Target, a bacterial DUF2945 domain-containing protein: MPQEFRRGDRVEWNFRGRRVVGKVRKRLTARTEVAGQVVAASKDDPRYLVRSEKTGKETVRRPSGLTKLS

Starting antibody Fv: VH: QVQLQQPGAELVQPGTSVRLSCKASGYTFTDYYMHWVKQRPGQGLEWIGEIDSEDGDTNYNEKFKTKATLTVDKSSSTAYMQLSSLTSEDSAVYYCTRDDYFIEFPDYWGQGTLVTVSA VL: DIQMTQSPASLSASVGETVTITCRASGNVGSYLAWYQQKQGKSPQLLVYNADTLEDGVPSRFSGSESGTQYSLKINSLQPEDFGSYYCQHDHKIPLTFGSGTKLELK

Modelled complex:
């Protein structure tokens, strides 16, 4: 099973070799538009909207691209 | 409508420098990175580097670290790349391309500037 | 640096055929992979990002996929406007690198 995350989980991800820390904002399980961009999510292939703690900027990651922090 | 306007061509002499411009419109300039990419005629694409339009922070391909200098002017929404010590190997089309913070890939490209370094 | 090995270098096909172009990464780039189309005399245009996500406005006959360090762009039922060059590109770490390209020509 892919790892599941919840809104508010503190996570880290990779941006061009840099470690970014932020929080999960939303779990996406259907094709949808976020920030003017299509996110091709599905129930079998979920995506997570994440927000950087440092910059407040948002992006989307697969479960495999996120690591939950304690 | 997003646009990245570049001059069509620059004819320059060996050993000199040139500064290429990329004027952005139709979006919030400081919300995006700007990348520069080199393409020699009939050849593939080489990434030169990126600049954060917000704070001017840069990352370069090591191959181009002493060749190229990236800057931005936020007041005019313009990115610049200076190429120094020009040789015939620098003759190419140079693209600017914006990188959306959300998708994190270049999504719109300028039309490119053809730089010709005359012998 | 991560090298992107793209194949084939050139491909001849007819309108209506289905083609697949591949890239192999020399190291793990995860889903940080994009595909671009470049028509003769034009700048590249983004087709696919995050390995499998179509850019807005790109026809659904295009699809991207990944398996390990191998990435594929599939074009179903080629149209006349699909002929040109295709490049993959990773964004996993600096430097960003492109594949060497695939020239797709009308047979």
């Amino acid at each position: 099973m892919p790892q599941e995350f919840r809104r508010g989980d503190r996570v880290e991800w990779n941006f061009r070799g840099r470690r970014v820390v932020g929080k999960v904002r939303k779990r996406l399980t259907a094709r949808t538009e976020v920030a003017g961009q299509v996110v091709a999510a599905s129930k079998d292939d979920p995506r997570y909207l994440v927000r950087s703690e440092k910059t407040g900027k948002e992006t989307v990651r697969r479960p495999s691209g996120l690591t939950k922090l304690s | 409508q997003v646009q990245l306007q570049q001059p069509g061509a620059e004819l320059v002499q060996p050993g000199t420098s040139v500064r290429l411009s990329c004027k952005a419109s139709g979006y919030t300039f400081t919300d995006y990175y700007m990348h520069w990419v080199k393409q020699r005629p009939g050849q593939g694409l080489e990434w030169i580097g990126e600049i954060d339009s917000e704070d001017g922070d840069t990352n370069y391909n090591e191959k181009f670290k002493t060749k190229a200098t990236l800057t931005v002017d936020k007041s005019s929404s313009t990115a610049y790349m200076q190429l120094s010590s020009l040789t015939s190997e620098d003759s190419a089309v140079y693209y600017c391309t914006r990188d959306d913070y959300f998708i994190e890939f270049p999504d719109y490209w300028g039309q490119g500037t053809l730089v010709t370094v005359s012998a | 640096d991560i090298q992107m090995t793209q194949s084939p270098a050139s491909l001849s096909a007819s309108v209506g055929e289905t083609v697949t172009i591949t890239c192999r990464a020399s190291g793990n780039v995860g889903s940080y992979l994009a595909w671009y189309q470049q028509k003769q005399g034009k700048s590249p245009q983004l087709l696919v990002y995050n390995a499998d996500t179509l850019e807005d406005g790109v026809p659904s006959r295009f699809s991207g996929s990944e398996s390990g360090t191998q990435y594929s762009l599939k074009i179903n039922s080629l149209q006349p406007e699909d002929f040109g060059s295709y490049y993959c590109q990773h964004d996993h770490k600096i430097p960003l690198t492109f594949g060497s390209g695939t020239k797709l020509e009308l047979k």

The site covers the target's strand residues Trp13 to Phe15, Arg18, Val34, Gln37, Val38, Arg47, Leu49 and Lys57 to Arg61, along with loop residues Arg16, Gly17, Arg31, Ala35 and Arg62. Antibody residues are marked VH or VL, all others belong to the target, and numbering is sequential along each chain. Every structure and binding effect here is predicted, not measured. Each mutant is built from and compared with the parent, the best design so far.

Q: What does VH Phe102→Asn/VL Ala51→Asp do to the starting design?

A: The mutant is a poorer predicted binder, with no reliable pose. In the parent, VH Phe102 of CDR-H3 lies against Val34, Ala35, Gln37, Val39 and Glu58 to Val60, while VL Ala51 only grazes Arg62. A small polar amide probably covers that largely nonpolar patch badly, though the new aspartate may share the blame.

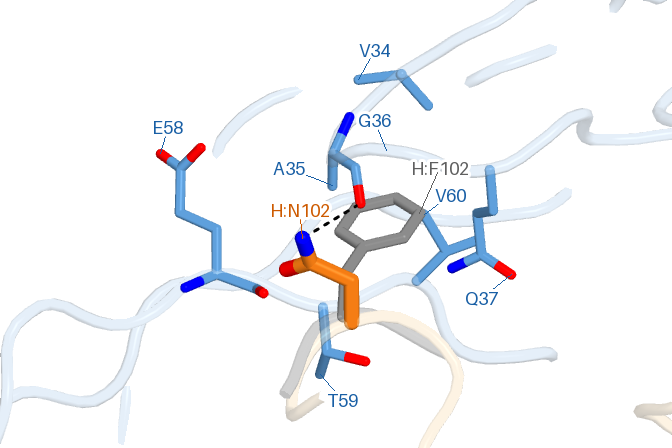
VH Phe102→Asn beside Val34, Gln37 and Val60, with the old side chain gray, the new one orange and target residues blue. Dashes in these pictures mark polar contacts in a single prediction; only those that persist from model to model count as bonds in the text.

Q: How does VH Asp99→Glu/VH Glu104→Leu fare?

A: It is a poorer predicted binder and cannot be placed with confidence. Both positions are in CDR-H3. VH Asp99 forms a salt bridge with Arg16, and VH Glu104 bridges to Arg61, hydrogen-bonds to Thr59 and rests on Phe15. Lengthening one acid could misalign its bridge, and leucine cannot replace the other's polar contacts, but the effects cannot be separated.

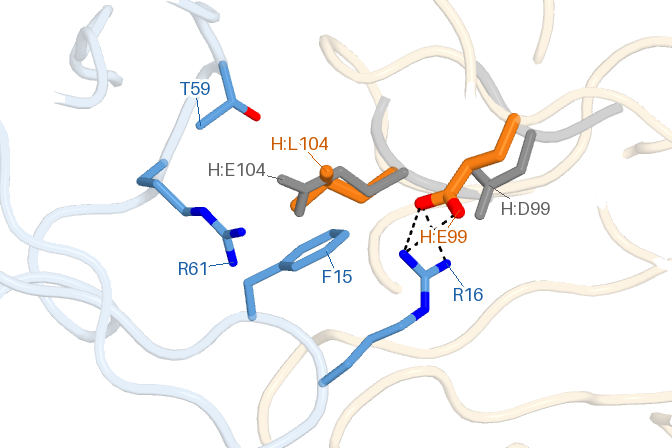
VH Asp99→Glu/VH Glu104→Leu with Phe15, Arg16, Thr59 and Arg61.

Q: What follows from VL Thr53→Val?

A: The result is a comparable predicted binder, and the parent stays. This CDR-L2 threonine only brushes Val38, Ala40 and Arg47, and the similarly shaped valine still brushes Val38 and Ala40. The hydroxyl seems to contribute little.

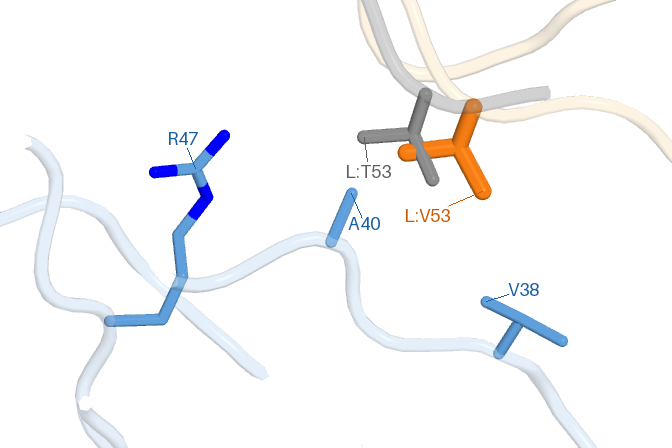
VL Thr53→Val near Val38, Ala40 and Arg47.

Q: What about VH Glu104→Ser?

A: This mutant is about as good a predicted binder as the parent, and is not kept. Serine retains the backbone hydrogen bond to Arg16 but gives up the contacts with Phe15, Thr59 and Arg61. The glutamate therefore looks dispensable, so losing its charge is unlikely by itself to explain the earlier VH Asp99→Glu/VH Glu104→Leu result.

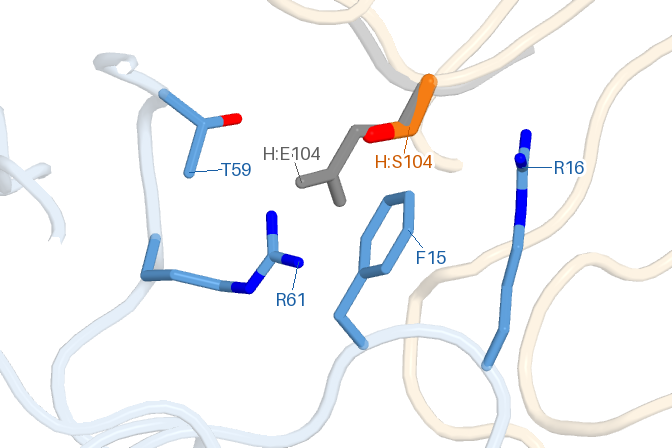
VH Glu104→Ser with Phe15, Arg16, Thr59 and Arg61.

Q: How does VH Phe102→Glu/VL Ser31→Lys compare?

A: The pair gives a poorer predicted binder with no dependable pose. Glutamate brings a charge to the patch that phenylalanine covered. In CDR-L1, lysine replaces a serine that hydrogen-bonds to Arg62, potentially setting like charges together. Either could be responsible.

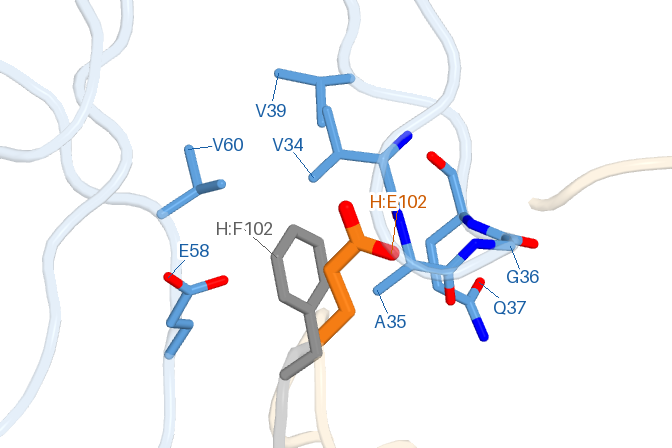
VH Phe102→Glu overlaid on the parent's pose, with Val34, Gln37, Glu58 and Val60.

Q: What comes of VH Tyr101→Pro/VL Thr53→Asp?

A: The mutant is a better predicted binder and becomes the parent. VL Asp53 forms a salt bridge with Arg47, which threonine hardly reached. Proline gives up tyrosine's packing against Lys57 but may stiffen CDR-H3. Elsewhere, VH His35 gains a hydrogen bond to Arg16 and VL Tyr49 loses its bond to the Val38 backbone. The new bridge is a plausible cause, though neither substitution is tested alone.

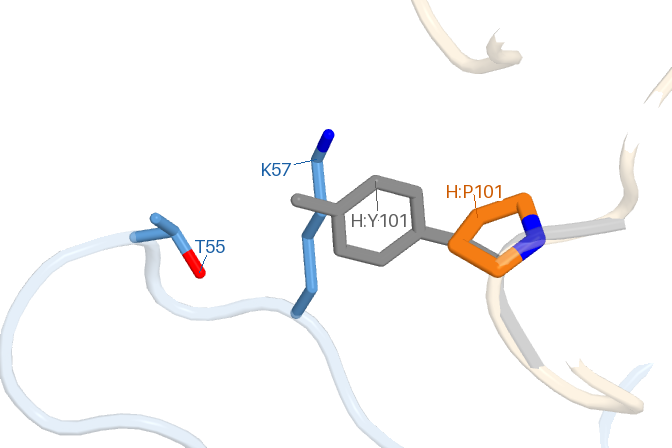
VH Tyr101→Pro near Thr55 and Lys57.

Q: What is the effect of VL Asp52→Glu?

A: It makes neither a better nor a poorer predicted binder, so aspartate stays. The salt bridge from this CDR-L2 position to Arg62 disappears, and the longer glutamate finds no lasting partner. VH Tyr33 gains packing against Lys57. The bridge appears not to be essential.

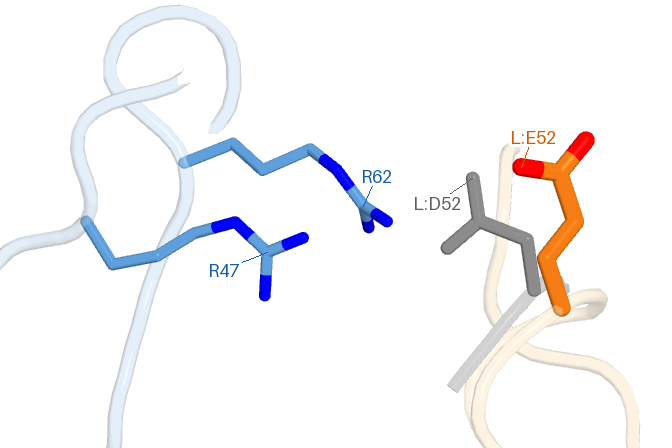
VL Asp52→Glu near Arg47 and Arg62.

Q: And VL Asp52→Gly/VL Leu96→Trp?

A: This is a far poorer predicted binder, without a trustworthy pose. Glycine removes the bridge to Arg62, but the previous mutant tolerates that loss. More likely, bulky tryptophan crowds Arg16, against which the CDR-L3 leucine packs, or glycine loosens CDR-L2 and removes useful negative charge.

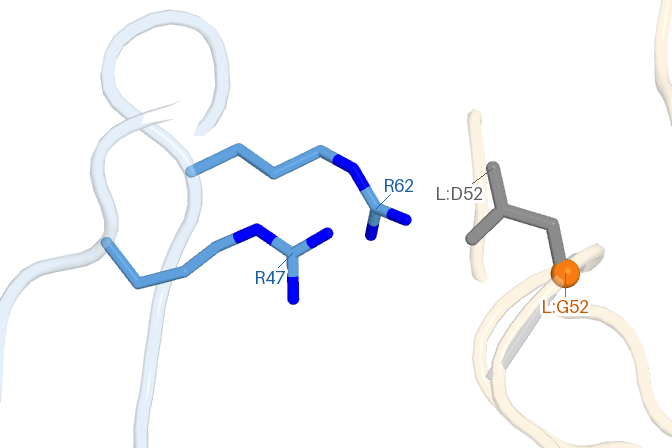
VL Asp52→Gly overlaid on the parent's pose, with Arg47 and Arg62.

Q: How does VH Phe102→Leu turn out?

A: Leucine yields a better predicted binder and is carried forward. It no longer reaches Ala35 or Val39, but keeps the packing against Val34, Gln37, Thr59 and Val60 and the backbone hydrogen bond to Thr59. It also gains a backbone-to-backbone hydrogen bond with Val60, while VH Pro101 bonds through its backbone to Thr59 and VL Tyr49 bonds to Gln37. A smaller side chain that is still hydrophobic may let the loop settle closer to the target strand.

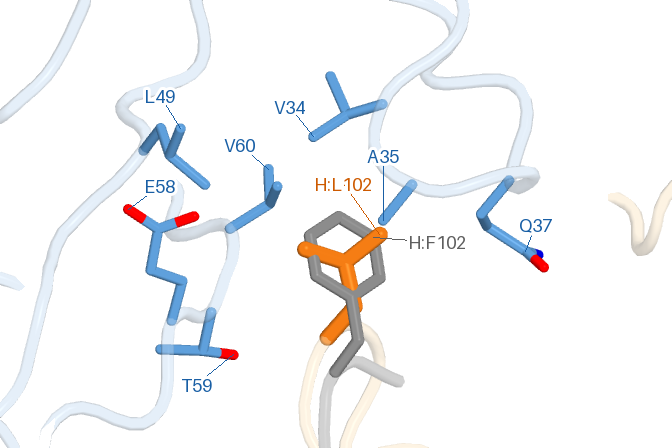
VH Phe102→Leu among Val34, Ala35, Gln37, Leu49 and Glu58 to Val60.

Q: What does VL Leu33→Phe do?

A: The new parent is this mutant, a better predicted binder. Neither side chain at this CDR-L1 position makes steady contact with the target. However, the neighboring VL Tyr32 now packs against Asn14 and hydrogen-bonds to its backbone, which suggests that phenylalanine acts indirectly by positioning the loop.

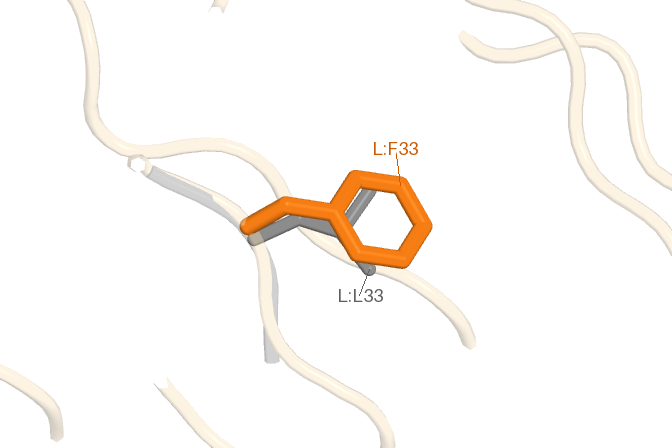
VL Leu33→Phe, with no target residue close enough to be drawn.

Q: What happens with VH Ser53→Ala/VH Asp100→Asn?

A: Together they make a better predicted binder, and both are kept. VH Asn100 hydrogen-bonds to Gln37, which the aspartate scarcely touched. An amide can both donate and accept hydrogen bonds, so it may suit glutamine better. VH position 53, in CDR-H2, has no steady target contact before or after, though an indirect contribution remains possible.

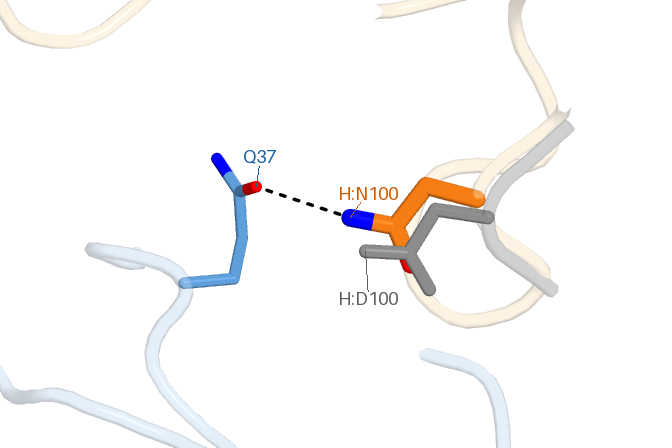
VH Asp100→Asn beside Gln37.

Q: Where does VH Tyr33→Phe/VH Leu102→Phe lead?

A: It leads to a poorer predicted binder, so the parent stands. In CDR-H1, VH Phe33 loses tyrosine's packing against Phe15 and Lys57. VH Phe102 spreads onto Ala35, Val39 and Leu49, but the backbone bond with Val60 goes, as does the bond from VH Pro101 to Thr59. This fits the earlier preference for leucine, although the substitution at VH 33 may also cost something.

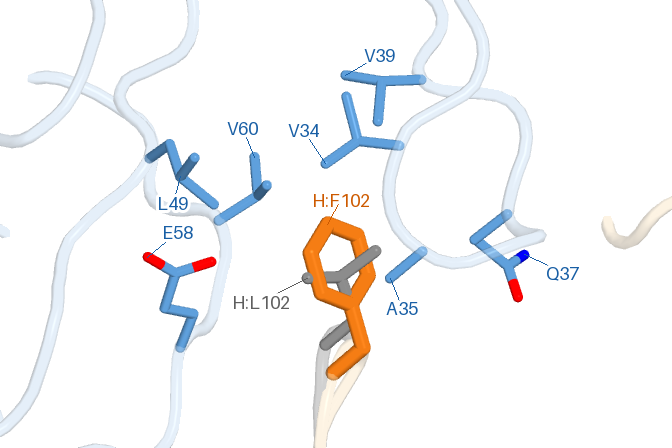
VH Leu102→Phe among Val34, Ala35, Gln37, Val39, Leu49 and Val60.

Q: How does VH Tyr33→Met/VL Tyr32→Phe do?

A: The mutant is a similar predicted binder and is set aside. VH Met33 holds on to Phe15 but not Lys57. VL Phe32 still packs against Asn14 and Arg61, while losing the hydrogen bond to Arg61. Unless opposing effects cancel, neither tyrosine hydroxyl is essential.

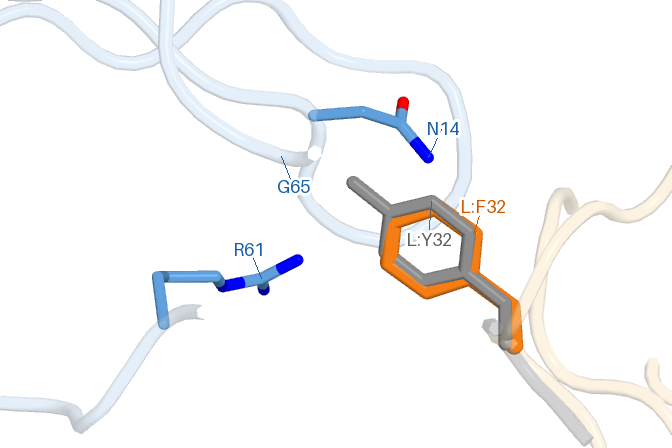
VL Tyr32→Phe with Asn14, Arg61 and Gly65.

Q: What results from VL Ser31→Asp/VL Asp91→Asn?

A: A better predicted binder results and replaces the parent. Serine at this stage only grazes Arg62, whereas VL Asp31 forms salt bridges with Arg61 and Arg62. In CDR-L3, VL Asn91 surrenders the bridge to Arg16, and VL Ile94 gains packing against that arginine. Since Arg16 also has acidic partners in VH, the charge may be more useful at VL 31, but the substitutions are only tested together.

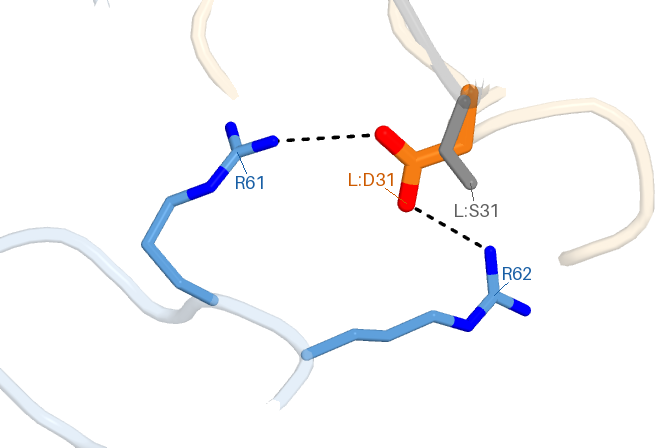
VL Ser31→Asp beside Arg61 and Arg62.

Q: What does VL His92→Tyr change?

A: It gives a roughly equal predicted binder, and histidine stays. Both residues hydrogen-bond to Asn14 and Gly17 through their backbone, and tyrosine adds packing against Asn14 without evident benefit. This CDR-L3 position seems to work mainly through its main chain.

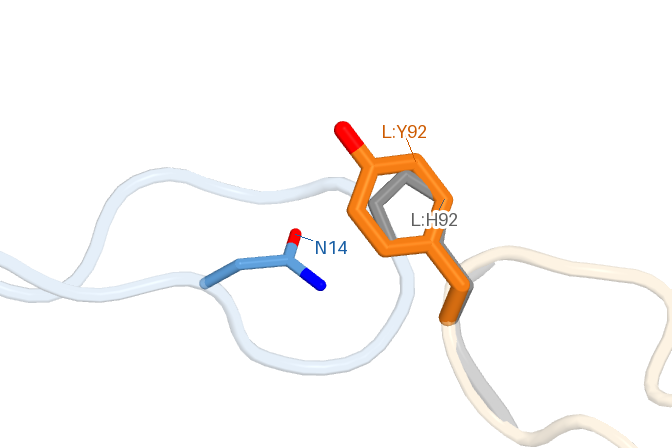
VL His92→Tyr beside Asn14.

The best design carries VH Ser53→Ala/Asp100→Asn/Tyr101→Pro/Phe102→Leu and VL Ser31→Asp/Leu33→Phe/Thr53→Asp/Asp91→Asn. It is a far better predicted binder than the starting antibody, with a confidently modelled interface.

Final design: VH: QVQLQQPGAELVQPGTSVRLSCKASGYTFTDYYMHWVKQRPGQGLEWIGEIDAEDGDTNYNEKFKTKATLTVDKSSSTAYMQLSSLTSEDSAVYYCTRDNPLIEFPDYWGQGTLVTVSA VL: DIQMTQSPASLSASVGETVTITCRASGNVGDYFAWYQQKQGKSPQLLVYNADDLEDGVPSRFSGSESGTQYSLKINSLQPEDFGSYYCQHNHKIPLTFGSGTKLELK

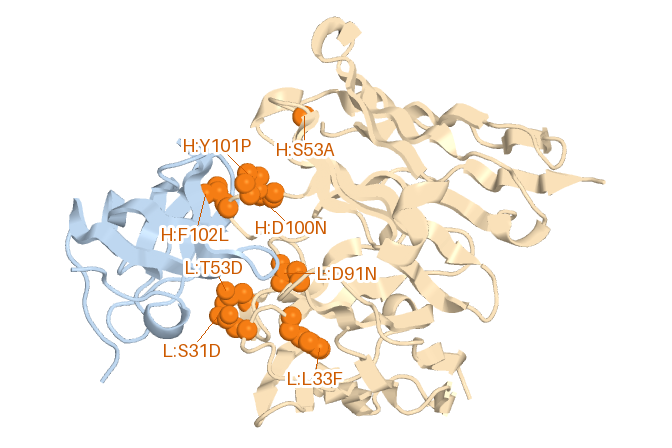
The whole final complex, with the target pale blue, the antibody pale orange and side chains that differ from the start as orange spheres.

For this target, the predictions favor a compact hydrophobic side chain at VH 102, with leucine preferred over phenylalanine, packing by Val34 while the CDR-H3 backbone bonds to Thr59 and Val60. They favor aspartates at VL 31 and VL 53, facing Arg61, Arg62 and Arg47, with proline at VH 101 and an amide at VH 100 beside Gln37, though each of these arrives with another substitution. Phenylalanine at VL 33 helps on its own, apparently by supporting the aromatic ring at VL 32 against Asn14. Arg16 remains held by the acids VH Glu50 and VH Asp99, by VH His35, and by the aliphatic VL Ile94 and VL Leu96.

Not every contact matters equally: the salt bridges of VH Glu104 and VL Asp52 can each be lost with little predicted effect. The substitutions to avoid, on the evidence of paired changes, are polar or charged residues at VH 102, a positive charge at VL 31 and, more tentatively, added bulk at VH 99 or VL 96 around Arg16.